Client: The target is a DUF7831 domain-containing protein from Hyphomicrobiales.

Target sequence: MPIRRETYITRQMLQNEPDTLFVFSDTLIGKGSDGHAQEMRGEPNAVGIPTKKLPTMDPSAFFVDGDEGFFLLAAEPPFRRLTTHLQAGGIVVWPAAGIGTGAADLQTRAPIIWARLERAREILFAWQ

Starting nanobody, numbered sequentially like the target: EVQLVESGGGLVQAGGSLRLSCVASGISIAGDPLAWYRQPPGNERDWVATIIFSITLYADSVKGRFTVSRDNAKNTLYLQMNSLEPEDTATYYCWDYDYKIWGQGTLVTVSS

Co-folded model of the target and the binder:
Amino acid sequence: MPIRRETYITRQMLQNEPDTLFVFSDTLIGKGSDGHAQEMRGEPNAVGIPTKKLPTMDPSAFFVDGDEGFFLLAAEPPFRRLTTHLQAGGIVVWPAAGIGTGAADLQTRAPIIWARLERAREILFAWQ
Amino acid sequence: EVQLVESGGGLVQAGGSLRLSCVASGISIAGDPLAWYRQPPGNERDWVATIIFSITLYADSVKGRFTVSRDNAKNTLYLQMNSLEPEDTATYYCWDYDYKIWGQGTLVTVSS
């Protein structure tokens, strides 16, 4: 199955499956250890989708819908990596809890950005 | 009224090129995932190409020959079709994944 869902993703899993891409919720600056980032950041097969601007809980650390342009620009490289990998027959692991669903809470804080992310995920999951 | 309007279809010889346009009105399609589909005569509607952000995906049958692009300022989706074959003959439709609307279609006929 080209896209696999996993509830618990560990650094060991990434190291054991170097040809598989593992997706996690990231920040625009590529730092922080929230959620899966603490297990995944730094591994060559980890793919971060930015769902927060900064790793703090300050209001300025969160996306709002006024940030849609920044989100689209920042999300393009990881999605391009995922589509290229899948087109080559590779496997992608998506967290069962989803992306942007934890502290980022995109559905509440940035519903337009959330809709963009979820639509892209749906198209990717349906793509053969 | 919310609508997508395709244009640029016509008769072309095999090996030729056409550029299709899909202009949106009543809505903004900036940032929307968009697609081209085509319906050959007497057949079902087939997926041709999709654009997500600026990332493009193609059906195997058109890869390398067709290029999808968009111009958000003109609220327009494009399909550049090169090296056309008789099997590309179809009515071409644009689709907006978010609004779930189709255009009315533009006919492309490729003669051998």

Consultant: The structures and binding outcomes here are all computed predictions, not measurements.

Client: What does p.Gly31Tyr do in the nanobody's CDR1?

Consultant: Predicted affinity is essentially unchanged. Gly31's backbone hydrogen bond to target Arg116 is lost, while the new ring rests against target Leu72 and binder Phe53 reaches target Glu76. These changes may cancel out. The starting design remains the current lead.

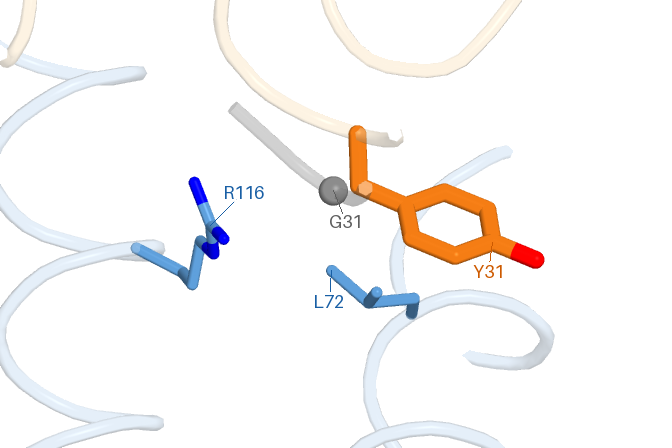
Close-up of p.Gly31Tyr with target Leu72 and Arg116, showing the old side chain in gray, the new in orange and target residues in blue. Each close-up shows one of several predicted models, with close polar atoms joined by dashes; the text goes by what most predictions agree on, which may be fewer bonds.

Client: And p.Phe53Leu, in CDR2?

Consultant: It scores below the current lead. Phe53 lies against target Leu72, Phe79 and Ala120, a hydrophobic patch on the helices. The variant cannot be placed reliably, but leucine may be too small to cover that patch.

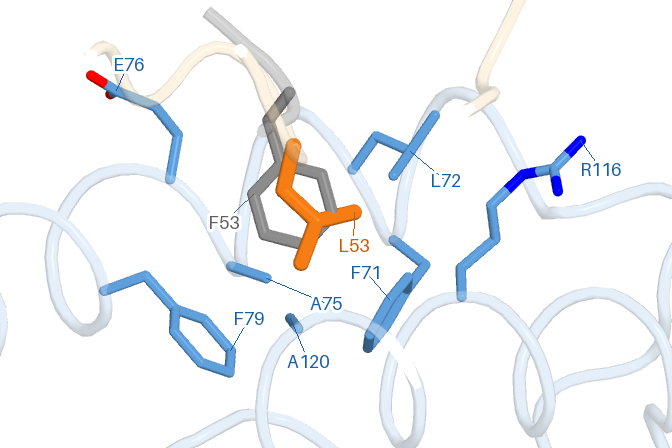
Position 53 in p.Phe53Leu, with target Leu72, Phe79 and Ala120.

Client: What about p.Gly31Asp with p.Phe53Asn?

Consultant: Predicted affinity falls sharply, and no dependable pose emerges. A charge replaces the glycine bonded to target Arg116, and a small amide replaces the ring on the hydrophobic patch. This variant cannot apportion the loss between them.

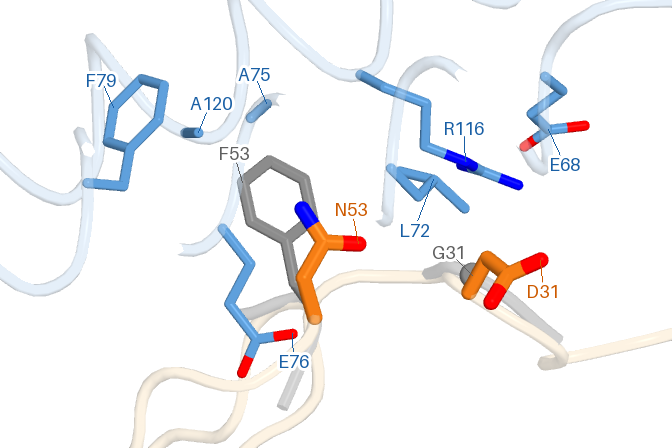
The p.Gly31Asp and p.Phe53Asn variant laid onto the earlier pose, with target Leu72, Phe79 and Arg116.

Client: Suppose p.Ile52Gln in CDR2 is paired with p.Asp98Asn in CDR3.

Consultant: Predicted affinity is far lower. Binder Ile52 contacts target Ala120 and Ile123, and binder Asp98 forms salt bridges with target Arg116 and Arg119. The new arrangement is uncertain; added polarity at 52, lost charge at 98, or both could be responsible.

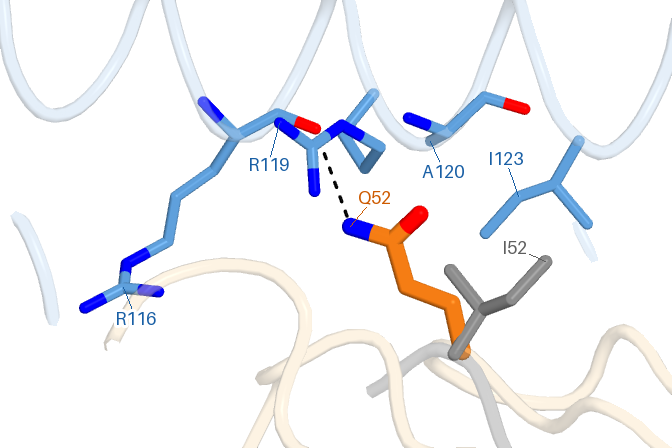
The p.Ile52Gln site with target Ala120 and Ile123.

Client: How does p.Pro33Arg fare in CDR1?

Consultant: It scores far below the current lead. Pro33 nestles against target Arg119 and Ile123. No trustworthy pose is found, though a long, positive side chain would plausibly be repelled by the target's arginines.

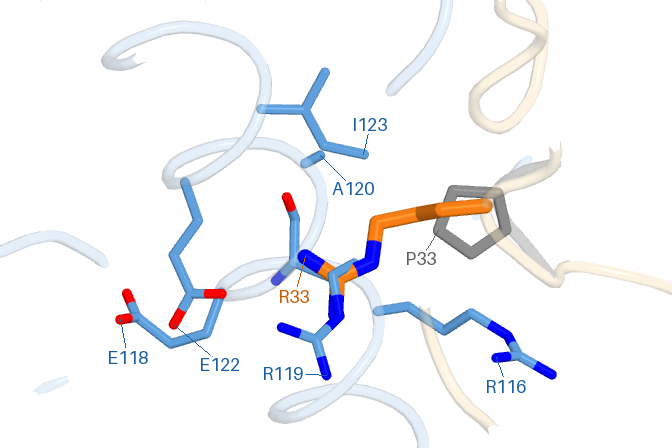
The p.Pro33Arg variant laid onto the earlier pose, with target Arg116, Arg119 and Ile123.

Client: And p.Tyr97Arg, in CDR3?

Consultant: Predicted affinity falls steeply. Tyr97 rests on target Arg119 and Ile123, with a backbone hydrogen bond to Arg119. The variant's placement is unresolved, but trading that ring for a positive charge beside Arg119 is probably unfavorable.

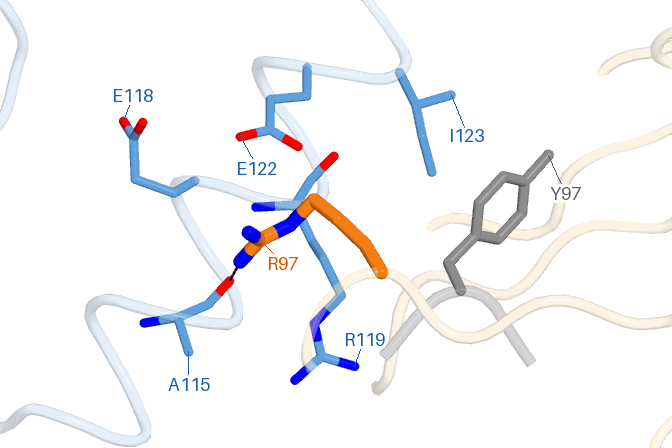
Close-up of p.Tyr97Arg with target Arg119 and Ile123.

Client: What happens with p.Asp98Tyr?

Consultant: Predicted affinity is lower, with no reliable pose. Tyrosine cannot reproduce the aspartate's salt bridges to target Arg116 and Arg119, which suggests the negative charge matters here.

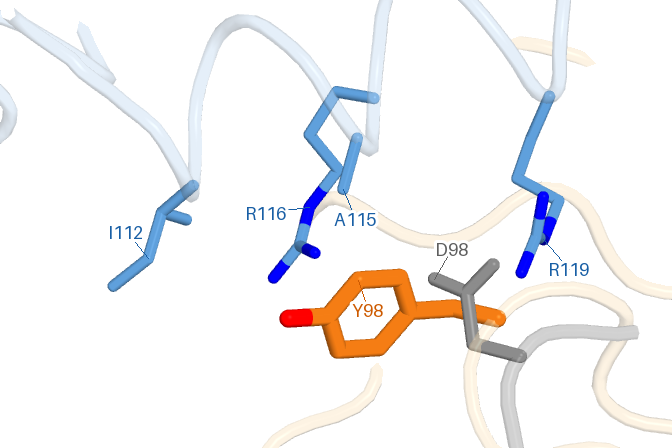
Position 98 in p.Asp98Tyr, with target Arg116 and Arg119.

Client: What about p.Ala30Ser in CDR1?

Consultant: It scores level with the current lead and is not kept. Ala30 makes a backbone hydrogen bond to target Arg116, whereas serine only grazes that residue. The bond appears dispensable.

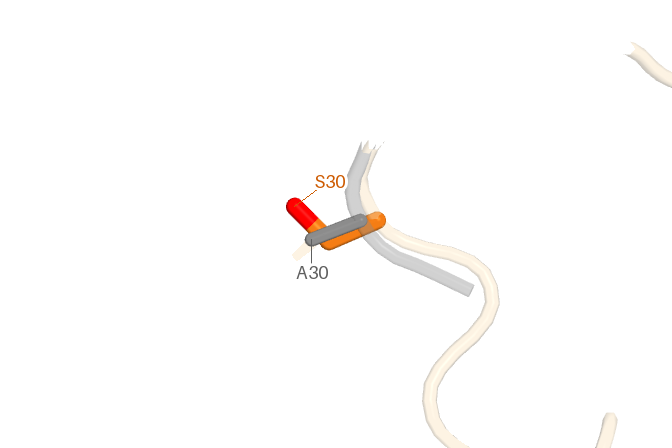
Close-up of p.Ala30Ser, with no target residue near enough to draw.

Client: And p.Pro33Tyr?

Consultant: Predicted affinity rises, making this the current lead. Tyrosine retains proline's contacts with target Arg119 and Ile123, adds Ala120, and hydrogen-bonds to the backbone of target Arg116. Binder Phe53 also reaches target Glu76. The ring's wider coverage and its hydrogen bond may both help.

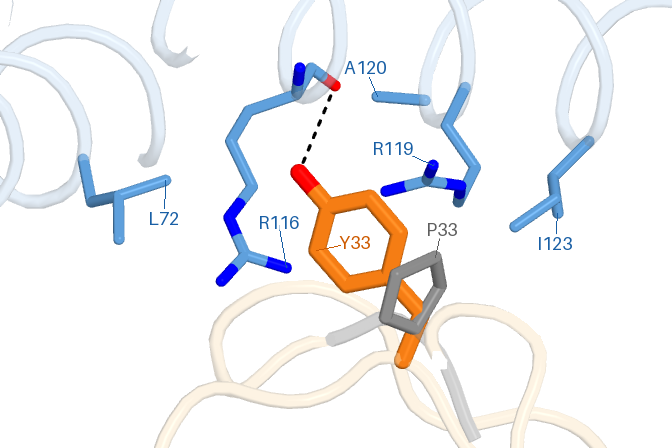
The p.Pro33Tyr site with target Arg116, Arg119, Ala120 and Ile123.

Client: On that background, what do p.Gly31Tyr and p.Ile52Phe do together?

Consultant: Predicted affinity is higher, and both mutations join the current lead. Gly31 only brushes target Arg116 in this background, while Tyr31 makes a backbone hydrogen bond to it. Phe52 spans target Ala120 and Ile123, where isoleucine reached only Ile123.

Elsewhere, binder Thr50 and Asp98 settle against target Ile123 and Arg116 respectively, while binder Ile55 and Leu57 leave target Glu76 and Thr83. A larger hydrophobic face at 52 plausibly helps, but neither mutation is isolated on this background.

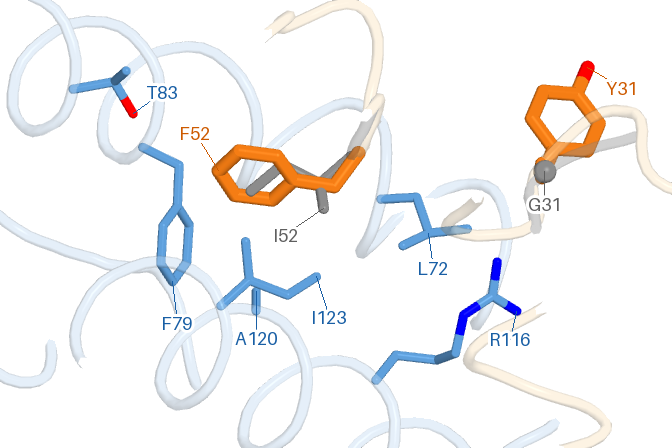
Close-up of p.Gly31Tyr and p.Ile52Phe with target Leu72, Arg116, Ala120 and Ile123.

Client: What about p.Tyr31Asp with p.Tyr97Ser?

Consultant: The pair scores below the current lead. Asp31 keeps the backbone bond to target Arg116 and touches target Leu72. Ser97 hardly reaches target Arg119, losing the tyrosine's backbone bond and its contact with target Ile123. That points toward position 97, without separating the two effects.

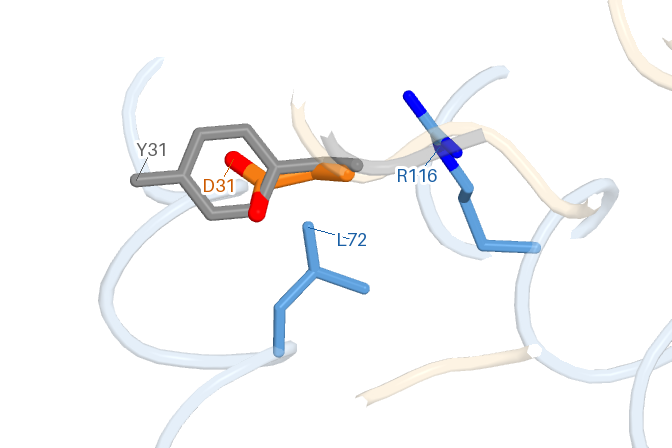
The p.Tyr31Asp site with target Leu72 and Arg116.

Client: And p.Tyr99Asn, in CDR3?

Consultant: Predicted affinity holds steady. Neither side chain makes a lasting contact with the target, so there is apparently little to gain or lose. The current lead keeps Tyr99.

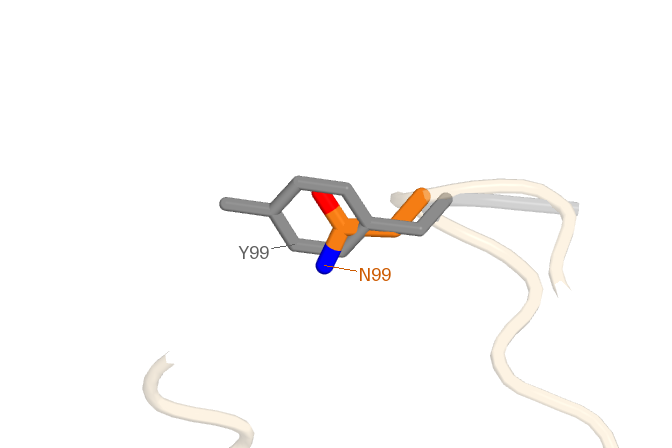
Close-up of p.Tyr99Asn, with no target residue within drawing range.

Client: How about p.Tyr33Thr with p.Leu57Phe in CDR2?

Consultant: Predicted affinity is much lower. The pair removes the ring contacting target Arg116, Arg119, Ala120 and Ile123, and enlarges the side chain against target Trp127. Without a credible pose, neither mutation can be singled out.

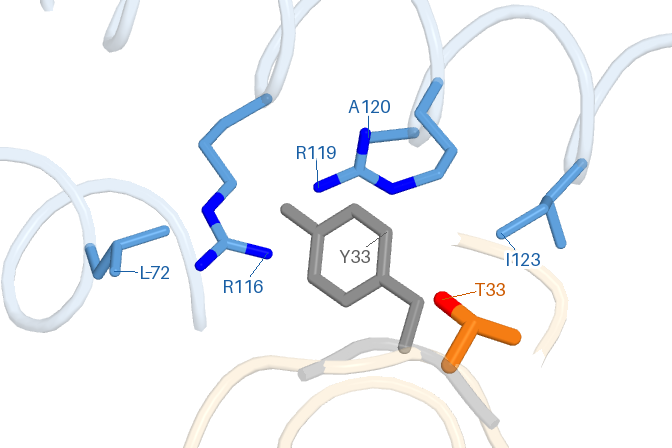
Position 33 in p.Tyr33Thr, with target Arg116, Arg119, Ala120 and Ile123.

Client: What does p.Phe53His do?

Consultant: It scores far below the current lead, where Phe53 covers target Leu72, Ala75, Glu76, Phe79 and Ala120. The variant's pose is uncertain. Histidine is aromatic but smaller and more polar, so a ring alone seems insufficient.

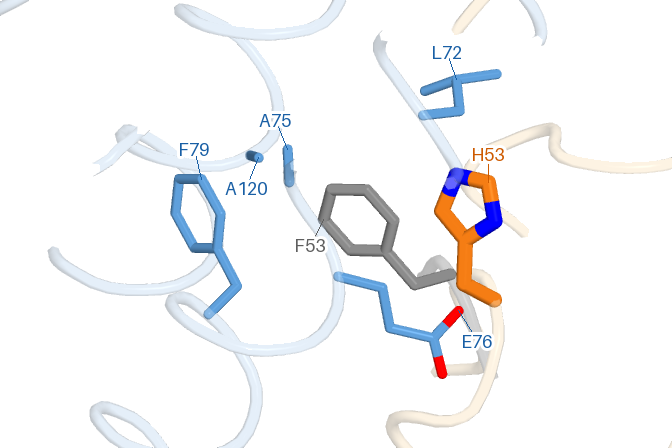
The p.Phe53His variant laid onto the earlier pose, with target Leu72, Ala75, Glu76, Phe79 and Ala120.

Client: And p.Tyr33His?

Consultant: Predicted affinity falls a long way, and the binder cannot be positioned with confidence. Histidine may miss tyrosine's hydrogen bond to the backbone of target Arg116 while putting polar atoms against target Ala120 and Ile123.

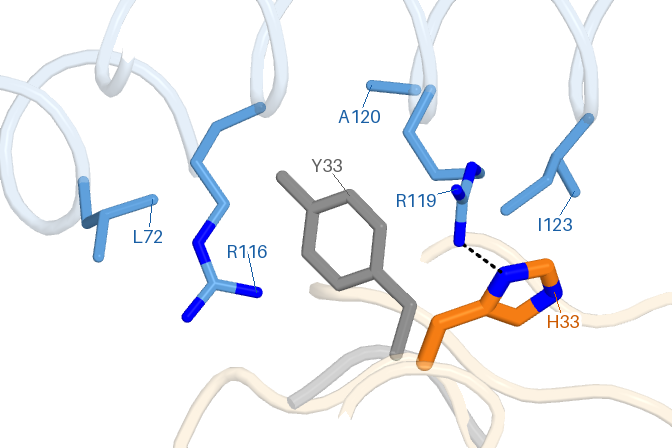
Close-up of p.Tyr33His with target Arg116, Ala120 and Ile123.

Client: What about p.Phe53Asn alone?

Consultant: Predicted affinity is far lower, again without a dependable pose. An amide is presumably a poor partner for target Leu72 and Phe79. Alongside leucine and histidine, it suggests that position 53 needs both size and hydrophobicity.

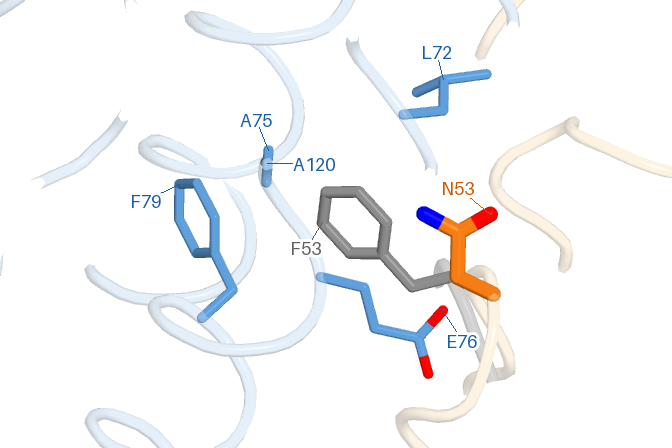
The p.Phe53Asn variant laid onto the earlier pose, with target Leu72 and Phe79.

Client: And p.Tyr33Gln with p.Tyr97Leu?

Consultant: This variant scores below the current lead. Gln33 still touches target Arg119 and Ile123, but loses Arg116 and hydrogen-bonds to the backbone of Ala120 instead. Leu97 preserves the tyrosine's contacts with those same Arg119 and Ile123 residues, while binder Phe53 loses target Ala120. With so much retained, the contacts don't identify the cause.

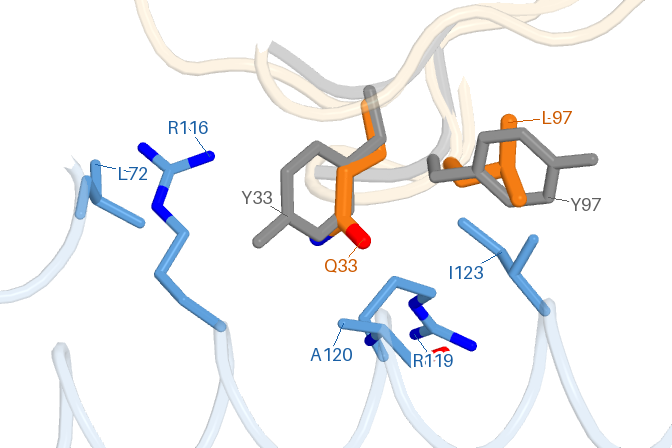
Close-up of p.Tyr33Gln and p.Tyr97Leu with target Arg116, Arg119, Ala120 and Ile123.

Client: What happens with p.Tyr33Ala?

Consultant: Predicted affinity rises, and this becomes the current lead. Alanine gives up the tyrosine's hydrogen bond and packing, only skimming target Arg119 and Ile123. Binder Tyr31 gains target Glu68 and Gly69, while binder Asp98 loses its packing against target Arg116 but keeps the salt bridge. The contacts don't fully explain the gain; perhaps a small nonpolar residue lets the neighboring Tyr31 and Phe52 settle better.

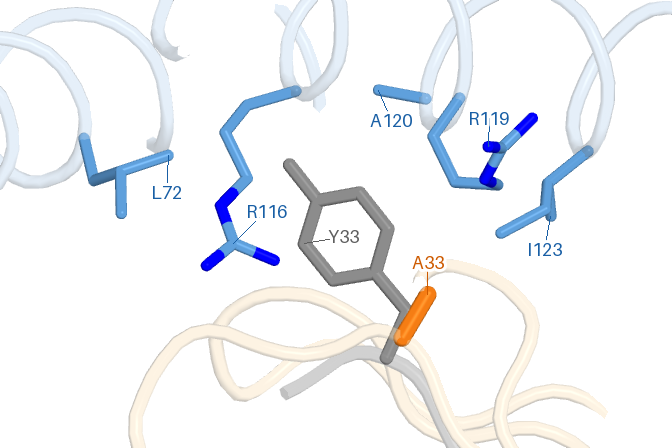
The p.Tyr33Ala site with target Arg116, Arg119, Ala120 and Ile123.

Client: Which design is best overall?

Consultant: That last variant, which differs from the start by p.Gly31Tyr, p.Pro33Ala and p.Ile52Phe. Its predicted affinity is far higher than the starting design's, and its interface is modelled with confidence.

Final sequence: EVQLVESGGGLVQAGGSLRLSCVASGISIAYDALAWYRQPPGNERDWVATIFFSITLYADSVKGRFTVSRDNAKNTLYLQMNSLEPEDTATYYCWDYDYKIWGQGTLVTVSS

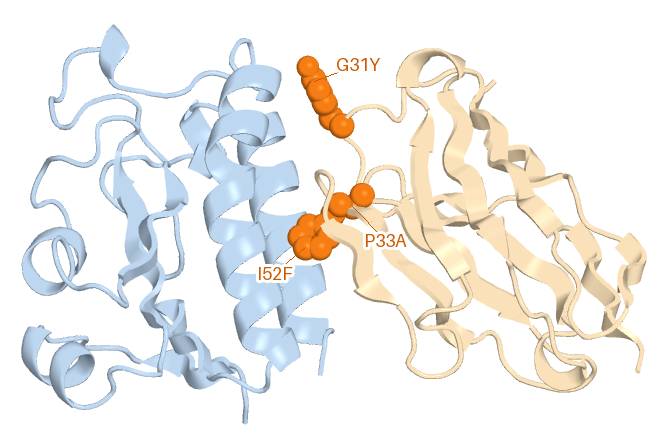
The whole final complex, with the target pale blue, the binder pale orange and side chains that differ from the start as orange spheres.

Client: So what does this target want from a binder?

Consultant: The predictions favor hydrophobic cover over its helices, with negative charge facing its arginines. Binder Phe53 suits target Leu72, Ala75 and Phe79, and every replacement tried lowers predicted affinity. Binder Phe52 and Tyr97 cover target Ile123, while Tyr31 lies along target Glu68, Gly69 and Leu72. Binder Asp98 pairs with target Arg116 and Arg119, and Asp32 with Arg116.

The model also has binder Ser54 hydrogen-bonding to target Glu76 and Arg80, Ile55 against target Phe79, Arg80 and Thr83, and Trp47 and Leu57 against target Trp127, though none is tested alone.

Binder position 33 depends on its surroundings: tyrosine scores above proline, and alanine above tyrosine once Tyr31 and Phe52 are present. Positions 30 and 99 tolerate the changes tried. The predictions argue against smaller or polar residues at 53, histidine at 33, losing the charge at 98, and arginine at 33 or 97, beside the target's own Arg119.